The nanobody covers a largely helical surface of a hemerythrin-like domain-containing protein from Actinomycetota, along with neighbouring loops. The patch mixes nonpolar side chains with charged and polar ones. All structures and binding outcomes here are computational estimates, and none has been measured.

Target sequence: MCSYCGCKDIDLIGRYMDEHEQLVNELGILRRACDKQDLDAVQAACAHLAGLMQPHFDSEERSLFAVLREDEDFTEHVDDLCAEHGDLWGLFDAVKQGDFGGYKAFEDRLRVHMDREDNGLFPAAAVSLDGPSWERIMELA

Starting nanobody: QVQLVESGGGLVQAGGSLRLSCAASGSIFRVIKDGWYRQAPGKQRELVAAISNKGLTLYADSVKGRFTLSRDNAKNTVYLQMNSLKPEDTAVYYCNVFLDEVYWGQGTQVTVSS

Predicted starting complex, target first:
């Protein structure tokens, strides 16, 4: 029971997973706005969602993903997840500009992306990385 | 394509032991992590234990010292030895693996009676 090491490592993963829950909540708001074809509501929801997505993706890329990329077991997975962030922004932008029918594809892709992190990458990082690696990640986060 | 089959669940009295197995078949080259999760009624699924491809392990605080995760690479099987079981360990237990994607088993029920 190392509360210092274990709690610290879990804390960042817990934060990212909490941010995923916030994103899911904002997806519901965006979906309802798109269903009503209410452009003002869509753009308000997109502003809130982007305010969550941008710092979340940036933190992952500059910290956890950057350190994991150094491990050959993780390099391809992290590169794929980074590319998915770009793809998600593309889908997001289409919805923001009025392609309301595109919401479903955006939601599905974001949910699959978050699930791969929550149930794949994050647990794998938690069991695989050592204390010095987590210290580096936390400094960059 | 990967298929996971859990086994070893059942009914046991508090203080007893069970051994869960997760047998993997298909293209399981380059598995990075195997994990056991559990979900009790009305609760969110939680990570119980994980083992990396290098043999490092991680356990939830609630099971440390009571549960032991091991892997038999020759059989492509991961085992969760559960000792000193408590009623709060009652749940459906799922294994998963992380390689190109995340793959889940169907779940096996563990019920611990007082």
């Amino acid at each position: 029971m190392c509360s210092y090491c274990g709690c610290k490592d879990i804390d960042l993963i817990g934060r990212y997973m909490d941010e995923h829950e916030q994103l899911v909540n904002e997806l519901g708001i965006l979906r309802r706005a798109c269903d009503k074809q209410d452009l003002d509501a869509v753009q308000a929801a997109c502003a809130h969602l982007a305010g969550l997505m941008q710092p979340h993706f940036d933190s992952e890329e500059r910290s956890l993903f950057a350190v994991l990329r150094e491990d050959e077991d993780f390099t391809e997975h992290v590169d794929d997840l980074c590319a998915e962030h770009g793809d998600l922004w593309g889908l997001f932008d289409a919805v923001k500009q009025g392609d309301f029918g595109g919401y479903k594809a955006f939601e599905d892709r974001l949910r699959v992306h978050m699930d791969r992190e929550d149930n794949g990458l994050f647990p794998a990082a938690a069991v695989s990385l050592d204390g010095p690696s987590w210290e580096r990640i936390m400094e960059l986060a | 394509q990967v298929q996971l089959v859990e086994s070893g669940g059942g009914l046991v009295q508090a203080g007893g032991s069970l051994r869960l197995s997760c047998a993997a078949s298909g293209s399981i080259f380059r598995v990075i992590k195997d994990g056991w999760y559990r979900q009790a009624p009305g609760k969110q699924r939680e990570l119980v234990a994980a083992i990396s491809n290098k043999g490092l392990t991680l356990y939830a605080d609630s099971v440390k010292g009571r549960f032991t995760l091991s892997r038999d690479n020759a059989k492509n099987t991961v085992y969760l030895q559960m000792n000193s079981l408590k009623p709060e360990d009652t749940a459906v237990y799922y294994c998963n693996v992380f390689l190109d994607e995340v793959y889940w088993g169907q779940g096996t029920q563990v019920t611990v009676s007082s």

Residues are numbered sequentially along each chain, without an antibody numbering scheme. In the starting model, Ile32 of the binder's CDR1 rests on target Phe74 and His77. CDR2 lies against target Ala126 and Val127 and makes polar contacts with Asp73. In CDR3, Phe98 sits among target His77, Gly120, Leu121 and Ala124. Each mutant carries several swaps in the binder and is compared with the parent, meaning the best design up to that point.

The mutant R30K, N53H, L58R is far inferior by the score. It cannot be placed reliably on the target, so only the old contacts offer clues. In CDR2, Asn53 hydrogen-bonds to target Asp73 and Leu58 covers target Ala126 and Val127, while Arg30 in CDR1 only grazes the surface. Disturbing that bond or putting a charge on the nonpolar patch could each be costly.

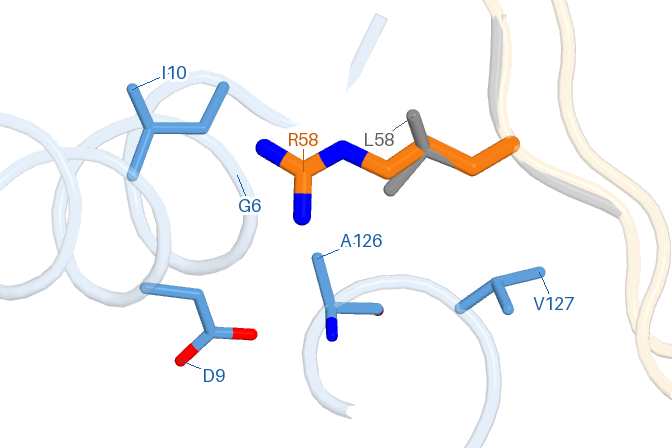
L58R, overlaid on the parent's pose near target Ala126 and Val127, with the old side chain gray, the new one orange and target residues blue. Throughout, dashed lines are the polar contacts of just the one model drawn; the description keeps to bonds found in a majority of the models.

Combining L56I, L58I and F98L also gives a far inferior score. Leu98 keeps target His77 and Gly120 but no longer reaches Leu121 or Ala124, and Ile58 gives up target Ala126. Position 56 stays marginal, and the backbone hydrogen bond to target His77 passes from binder Leu99 to Asp100. Thinner packing in both CDR2 and CDR3 is a plausible cause.

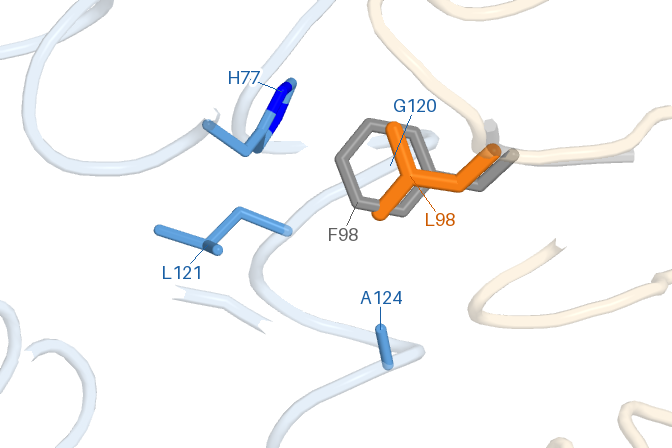
F98L beside target His77, Gly120, Leu121 and Ala124.

With S52L, L99H and V102R, the score falls far below the parent's, and no dependable pose emerges. The small Ser52 of CDR2 lies against target Val127, where leucine may not fit. In CDR3, Leu99 bonds to target His77 through its backbone, and Val102 packs against target Arg116 and Asn119. An arginine at 102 could be repelled by the target's own arginine.

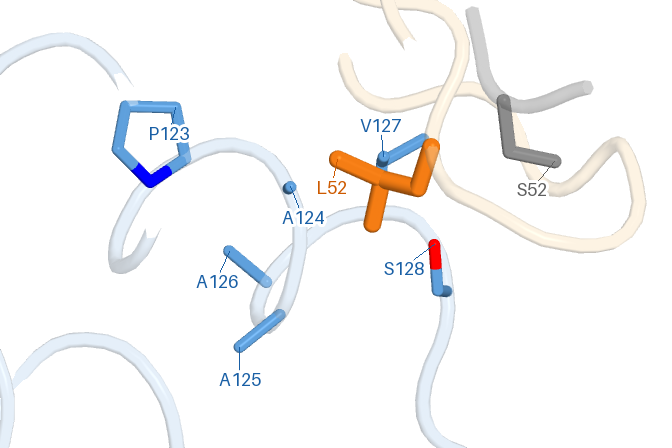
S52L, overlaid on the parent's pose near target Val127 and Ser128.

The swaps L56H, L58I and D100H yield a mutant that is inferior by the score. His56 settles onto target Val127, and the backbone of His100 bonds to target His77. Ile58 again loses target Ala126, although it picks up Tyr4. The interface gains contacts overall, so they do not readily explain the decline.

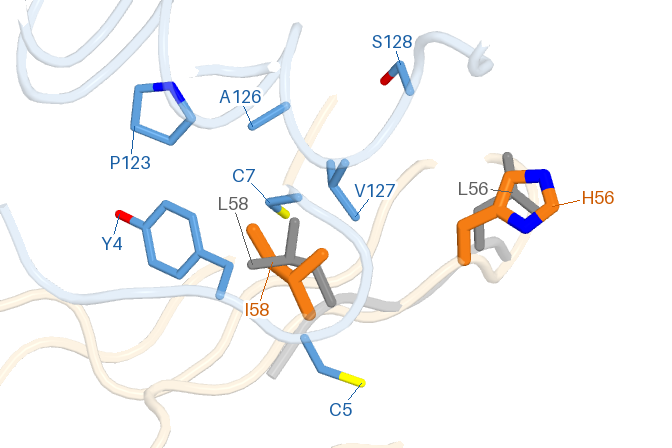
L58I and L56H near target Tyr4, Ala126 and Val127.

K54R, T57H and V102A together score as far inferior. Arg54 in CDR2 keeps the salt bridge to target Asp73, adds another to Asp71 and bonds to the backbone of Ser128, while position 57 remains peripheral. Ala102, however, loses valine's packing on target Arg116 and Asn119, and binder Asn96 no longer bonds to the Asn119 backbone. The CDR3 losses may outweigh the new salt bridge, which is likely to be exposed to water.

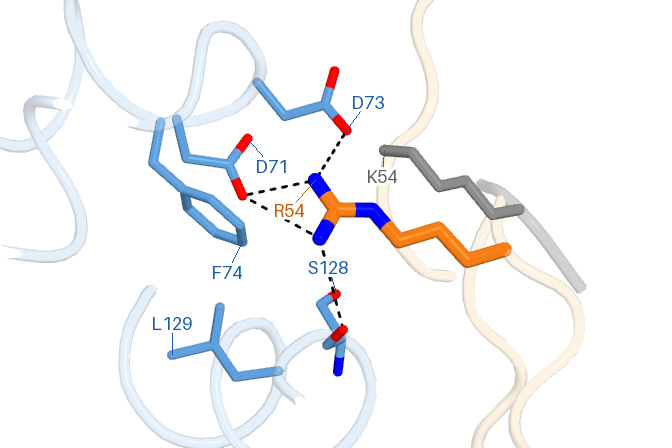
K54R near target Asp71, Asp73 and Ser128.

The mutant K33V, S52N, F98Y is superior by the score and becomes the parent. Val33 in CDR1 keeps target Ala124 and releases Pro123, removing a charge from a nonpolar contact. Asn52 still lies on target Val127 and adds a hydrogen bond to Ser128. Tyr98 preserves the aromatic packing and extends it to target Arg116, although binder Leu58 slips off Ala126. All three swaps make chemical sense, and their contributions cannot be separated.

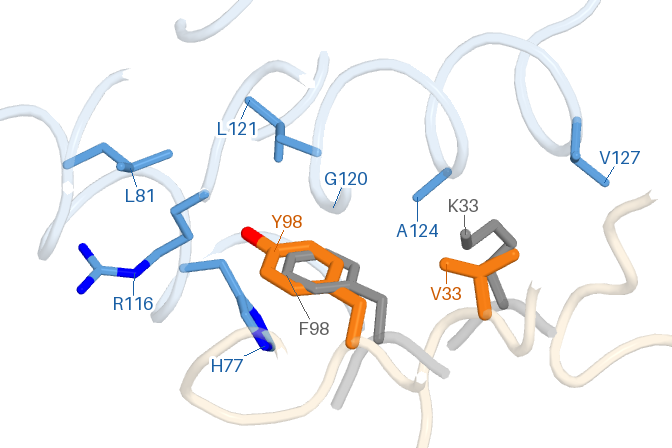
F98Y and K33V with target His77, Arg116, Gly120, Leu121 and Ala124.

Against this parent, A50M, T57F and Y98Q prove far inferior by the score. Gln98 exchanges the ring's broad packing for a hydrogen bond to the backbone of target Gly120, and the larger CDR2 residues at 50 and 57 find little or nothing to touch. The binder shifts, parting Ile32 from target His77, Asn52 from target Val127 and Lys54 from target Asp73. This suggests that the ring helps to position the whole nanobody.

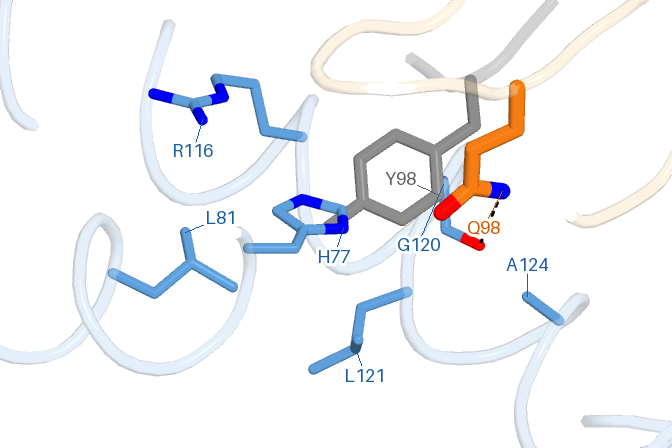
Y98Q among target His77, Gly120, Leu121 and Ala124.

R30G, L56K and L99K produce a superior score, and all three are carried forward in the new parent. Position 30 has no stable contact before or after, Lys56 only brushes target Val127 and Ser128, and Lys99 keeps the backbone bond to target His77. Nearby, binder Ile32 takes over target Ala124 from Tyr98, and Leu58 regains target Ala126. The swapped residues' own contacts explain little, so the benefit may come from loop shape or from replacing exposed leucines with polar residues.

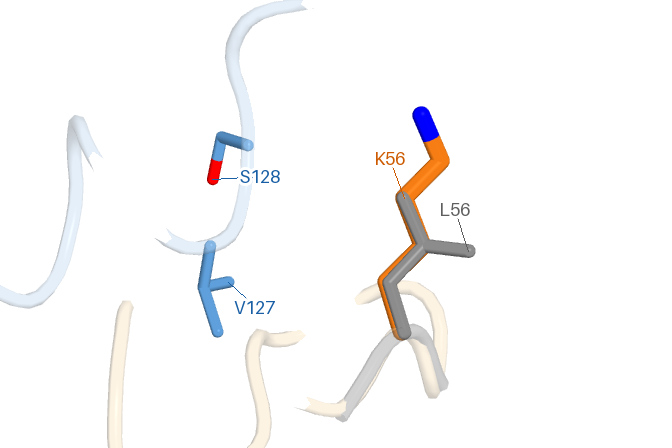
L56K beside target Val127 and Ser128.

By the score, the mutant I32P, V33I, L58F is inferior. Pro32 holds target Phe74 and His77 but loses Ala124, while the longer Ile33 spreads over target Pro123, Ala124 and Val127. Phe58 leaves target Ala126 and Val127 and lies on Ser3 and Tyr4. That departure, or proline's constraint on the CDR1 backbone, may cancel the extra packing at 33.

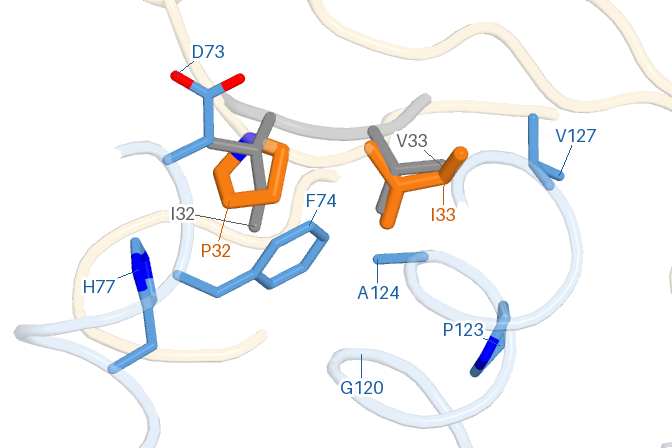
I32P and V33I near target Phe74, His77, Pro123, Ala124 and Val127.

A50V, T57F and K99H likewise leave the mutant inferior by the score. Both enlarged CDR2 residues still merely skim target Val127, and His99 retains the backbone bond to target His77. Binder Ile32 trades target Ala124 for Asp73, and Tyr98 recovers Ala124. These small rearrangements give no clear reason for the loss, though the added nonpolar bulk evidently finds no new packing.

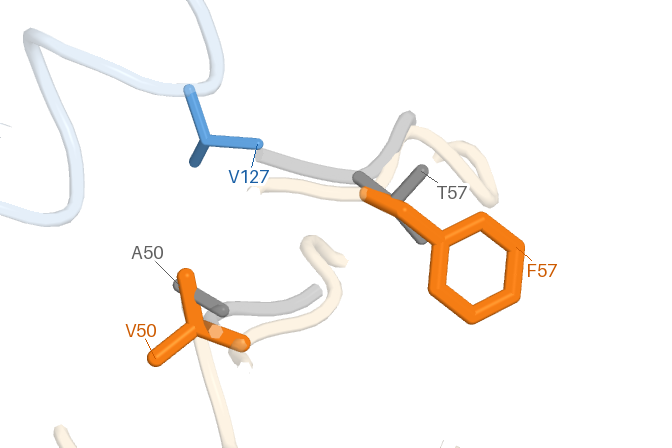
T57F and A50V beside target Val127.

A far inferior score follows from N52I, Y98F and D100L, and the binding geometry is uncertain. Isoleucine cannot make the side-chain hydrogen bond of Asn52 to target Ser128, and Leu100 replaces an acid at the fringe of target Arg116. Phenylalanine at 98 packs well in the starting design, which makes the other two swaps likelier suspects.

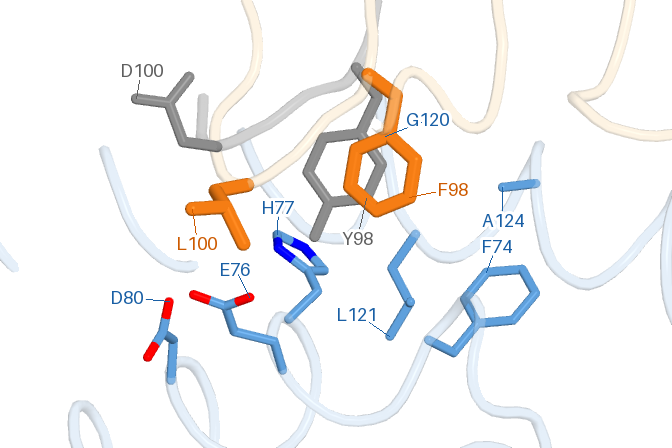
Y98F and D100L near target Phe74, His77, Gly120 and Leu121.

The mutant A50E, N52H, V102N scores as far inferior and also lacks a trustworthy pose. Glutamate brings a charge to a position bordering the nonpolar target Val127, and histidine is bulkier than the asparagine fitted against target Val127 and Ser128. Asn102 replaces a nonpolar contact with target Arg116 and Asn119. Any of these could unsettle the interface.

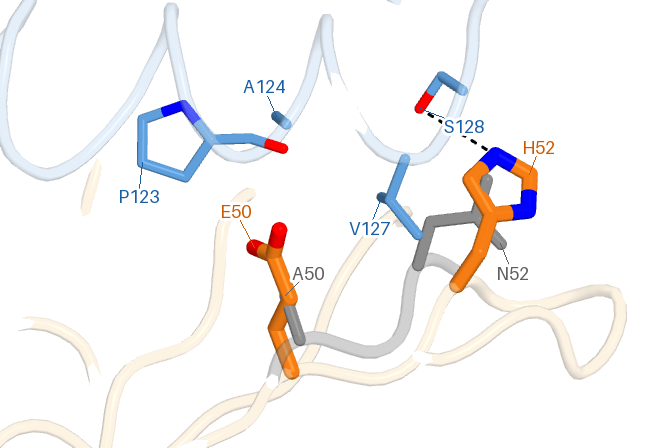
N52H and A50E near target Val127 and Ser128.

For L58F, K99F and D100G, the score is inferior to the parent's. Phe58 loses leucine's packing on target Tyr4, Ala126 and Val127, keeping only a glancing touch on the valine. Phe99 lacks the backbone bond to target His77, and binder Tyr98 also loses that histidine. Gly100 forms a backbone bond to target Arg116, apparently too little to compensate. In both mutants that carry it so far, Phe58 fails to cover leucine's patch.

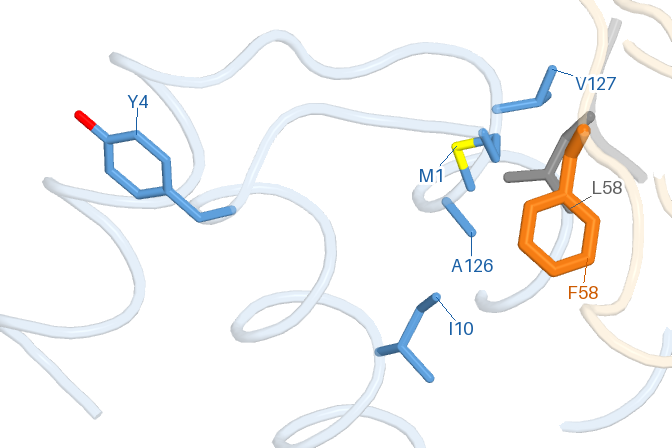
L58F near target Tyr4, Ala126 and Val127.

Introducing L58K, Y59N and V102R makes the mutant far inferior by the score, with no reliable placement. Tyr59 in CDR2 has only a faint contact with target Tyr4 to lose. The other swaps put a positive charge on the target's Ala126 and Val127 patch and another beside its Arg116. Both echo earlier mutants that lose their pose, although neither is tested alone.

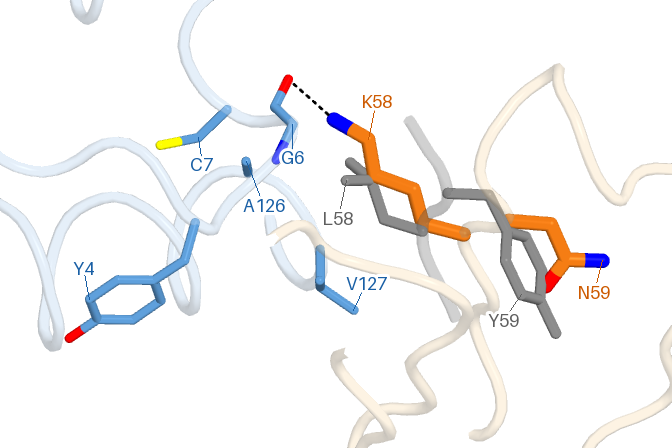
L58K and Y59N near target Tyr4, Ala126 and Val127.

T57I, Y98W and D100S come out far inferior by the score. Trp98 keeps the tyrosine's contacts and adds target Phe74 and Ala124, while Ile57 and Ser100 stay at the margin. However, binder Ile32 loses target Ala124, and framework Leu47 comes off target Tyr4. The larger ring may alter how the nanobody sits, so touching more residues need not mean a better fit.

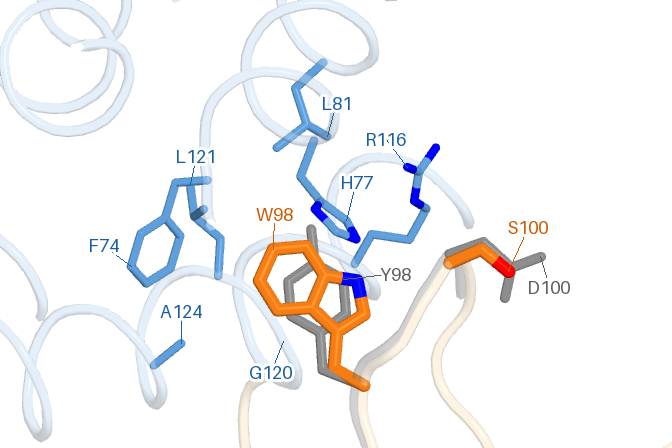
Y98W and D100S near target Phe74, His77, Arg116 and Ala124.

The score places I32L, I51M and D100I as inferior to the parent. Leu32 reproduces isoleucine's packing on target Phe74, His77 and Ala124, and position 51 in CDR2 remains out of steady contact. Ile100 even gains backbone bonds to target His77 and Arg116. The contacts do not account for the result, but methionine may disturb the binder's own packing, or the acid near target Arg116 may be missed.

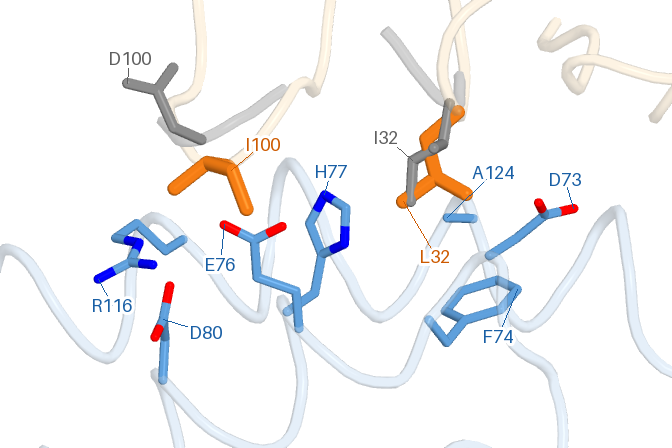
I32L and D100I near target Phe74, His77, Arg116 and Ala124.

With I51V, N52D and Y98E, the mutant is far inferior by the score. Val51 makes no stable contact, and Asp52 keeps asparagine's contacts with target Val127 and Ser128. Glu98 forms a salt bridge with target Arg116 and a hydrogen bond to His77, but abandons Leu121. The pose moves, breaking the bonds from binder Asn53 to target Asp73 and from binder Lys99 to target His77. As with glutamine, polar contacts at 98 seem a poor substitute for a ring.

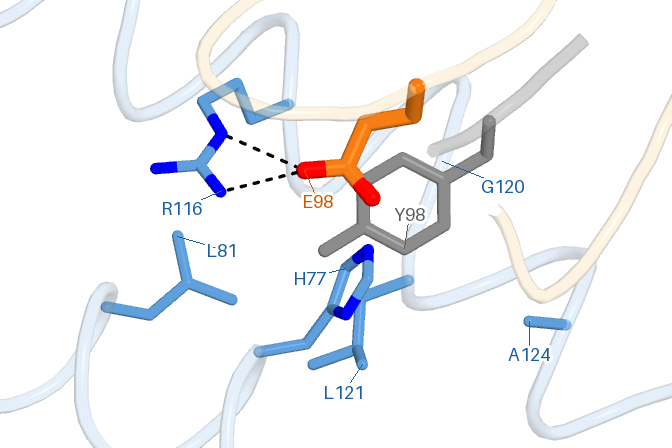
Y98E among target His77, Arg116, Gly120 and Leu121.

The mutant I32L, T57I, K99L is about level with the parent by the score and does not replace it. Leu32 covers the same target residues as isoleucine, Ile57 still just skims target Val127, and Leu99 keeps the backbone bond to target His77. Unless their effects cancel, these swaps are tolerated, which points to the companions of I32L and T57I as the cause of their earlier declines.

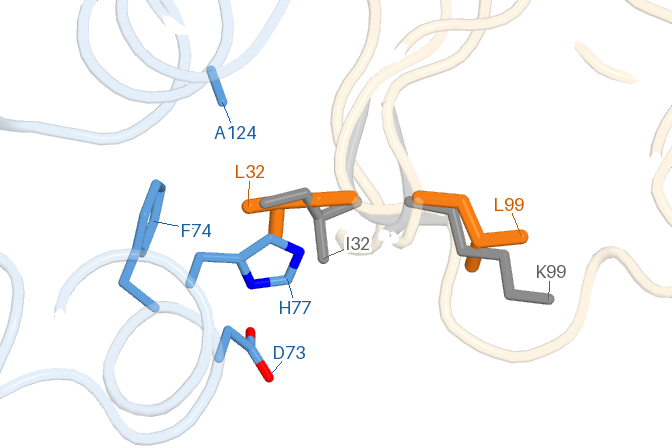
I32L and K99L near target Phe74, His77 and Ala124.

The best design overall carries R30G, K33V, S52N, L56K, F98Y and L99K. It is far superior to the starting nanobody by the score, and its interface is predicted with confidence.

Final nanobody: QVQLVESGGGLVQAGGSLRLSCAASGSIFGVIVDGWYRQAPGKQRELVAAINNKGKTLYADSVKGRFTLSRDNAKNTVYLQMNSLKPEDTAVYYCNVYKDEVYWGQGTQVTVSS

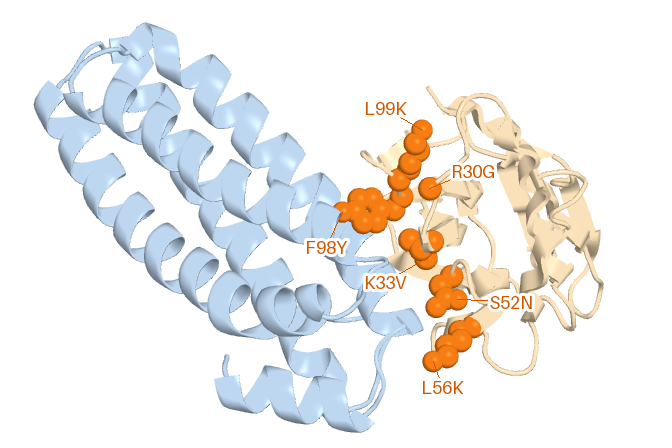
The final complex, with the target pale blue, the binder pale orange and the side chains that differ from the start shown as orange spheres.

For this target, the predictions favor a single aromatic ring at binder position 98, tyrosine in the best design, against target His77, Gly120 and Leu121. Aliphatic residues suit the surrounding nonpolar surface: isoleucine or leucine at 32 on target Phe74, His77 and Ala124, valine at 33 on target Ala124, and leucine at 58 on target Tyr4, Ala126 and Val127. Valine at 102 lies on target Arg116 and Asn119. Position 52 appears to need a small, neutral polar residue, with asparagine reaching target Ser128.

Polar contacts complete the modelled interface. Binder Asn53 and Lys54 engage target Asp73, binder Asn96 bonds to the backbone of target Asn119, and position 99 bonds to target His77 through its own backbone, accepting lysine or leucine. The framework also contributes, with Tyr37 and Trp104 at target Asn119, Gln44 at target Glu21 and Leu47 at target Tyr4.

Because the swaps come in groups, the cautions rest on recurring patterns. The predictions disfavor non-aromatic residues or tryptophan at 98, bulk at 50 and 52, charged, beta-branched or aromatic replacements at 58, and arginine, asparagine or alanine at 102. Extra salt bridges and hydrogen bonds bring no predicted gain in these mutants when the central packing is lost.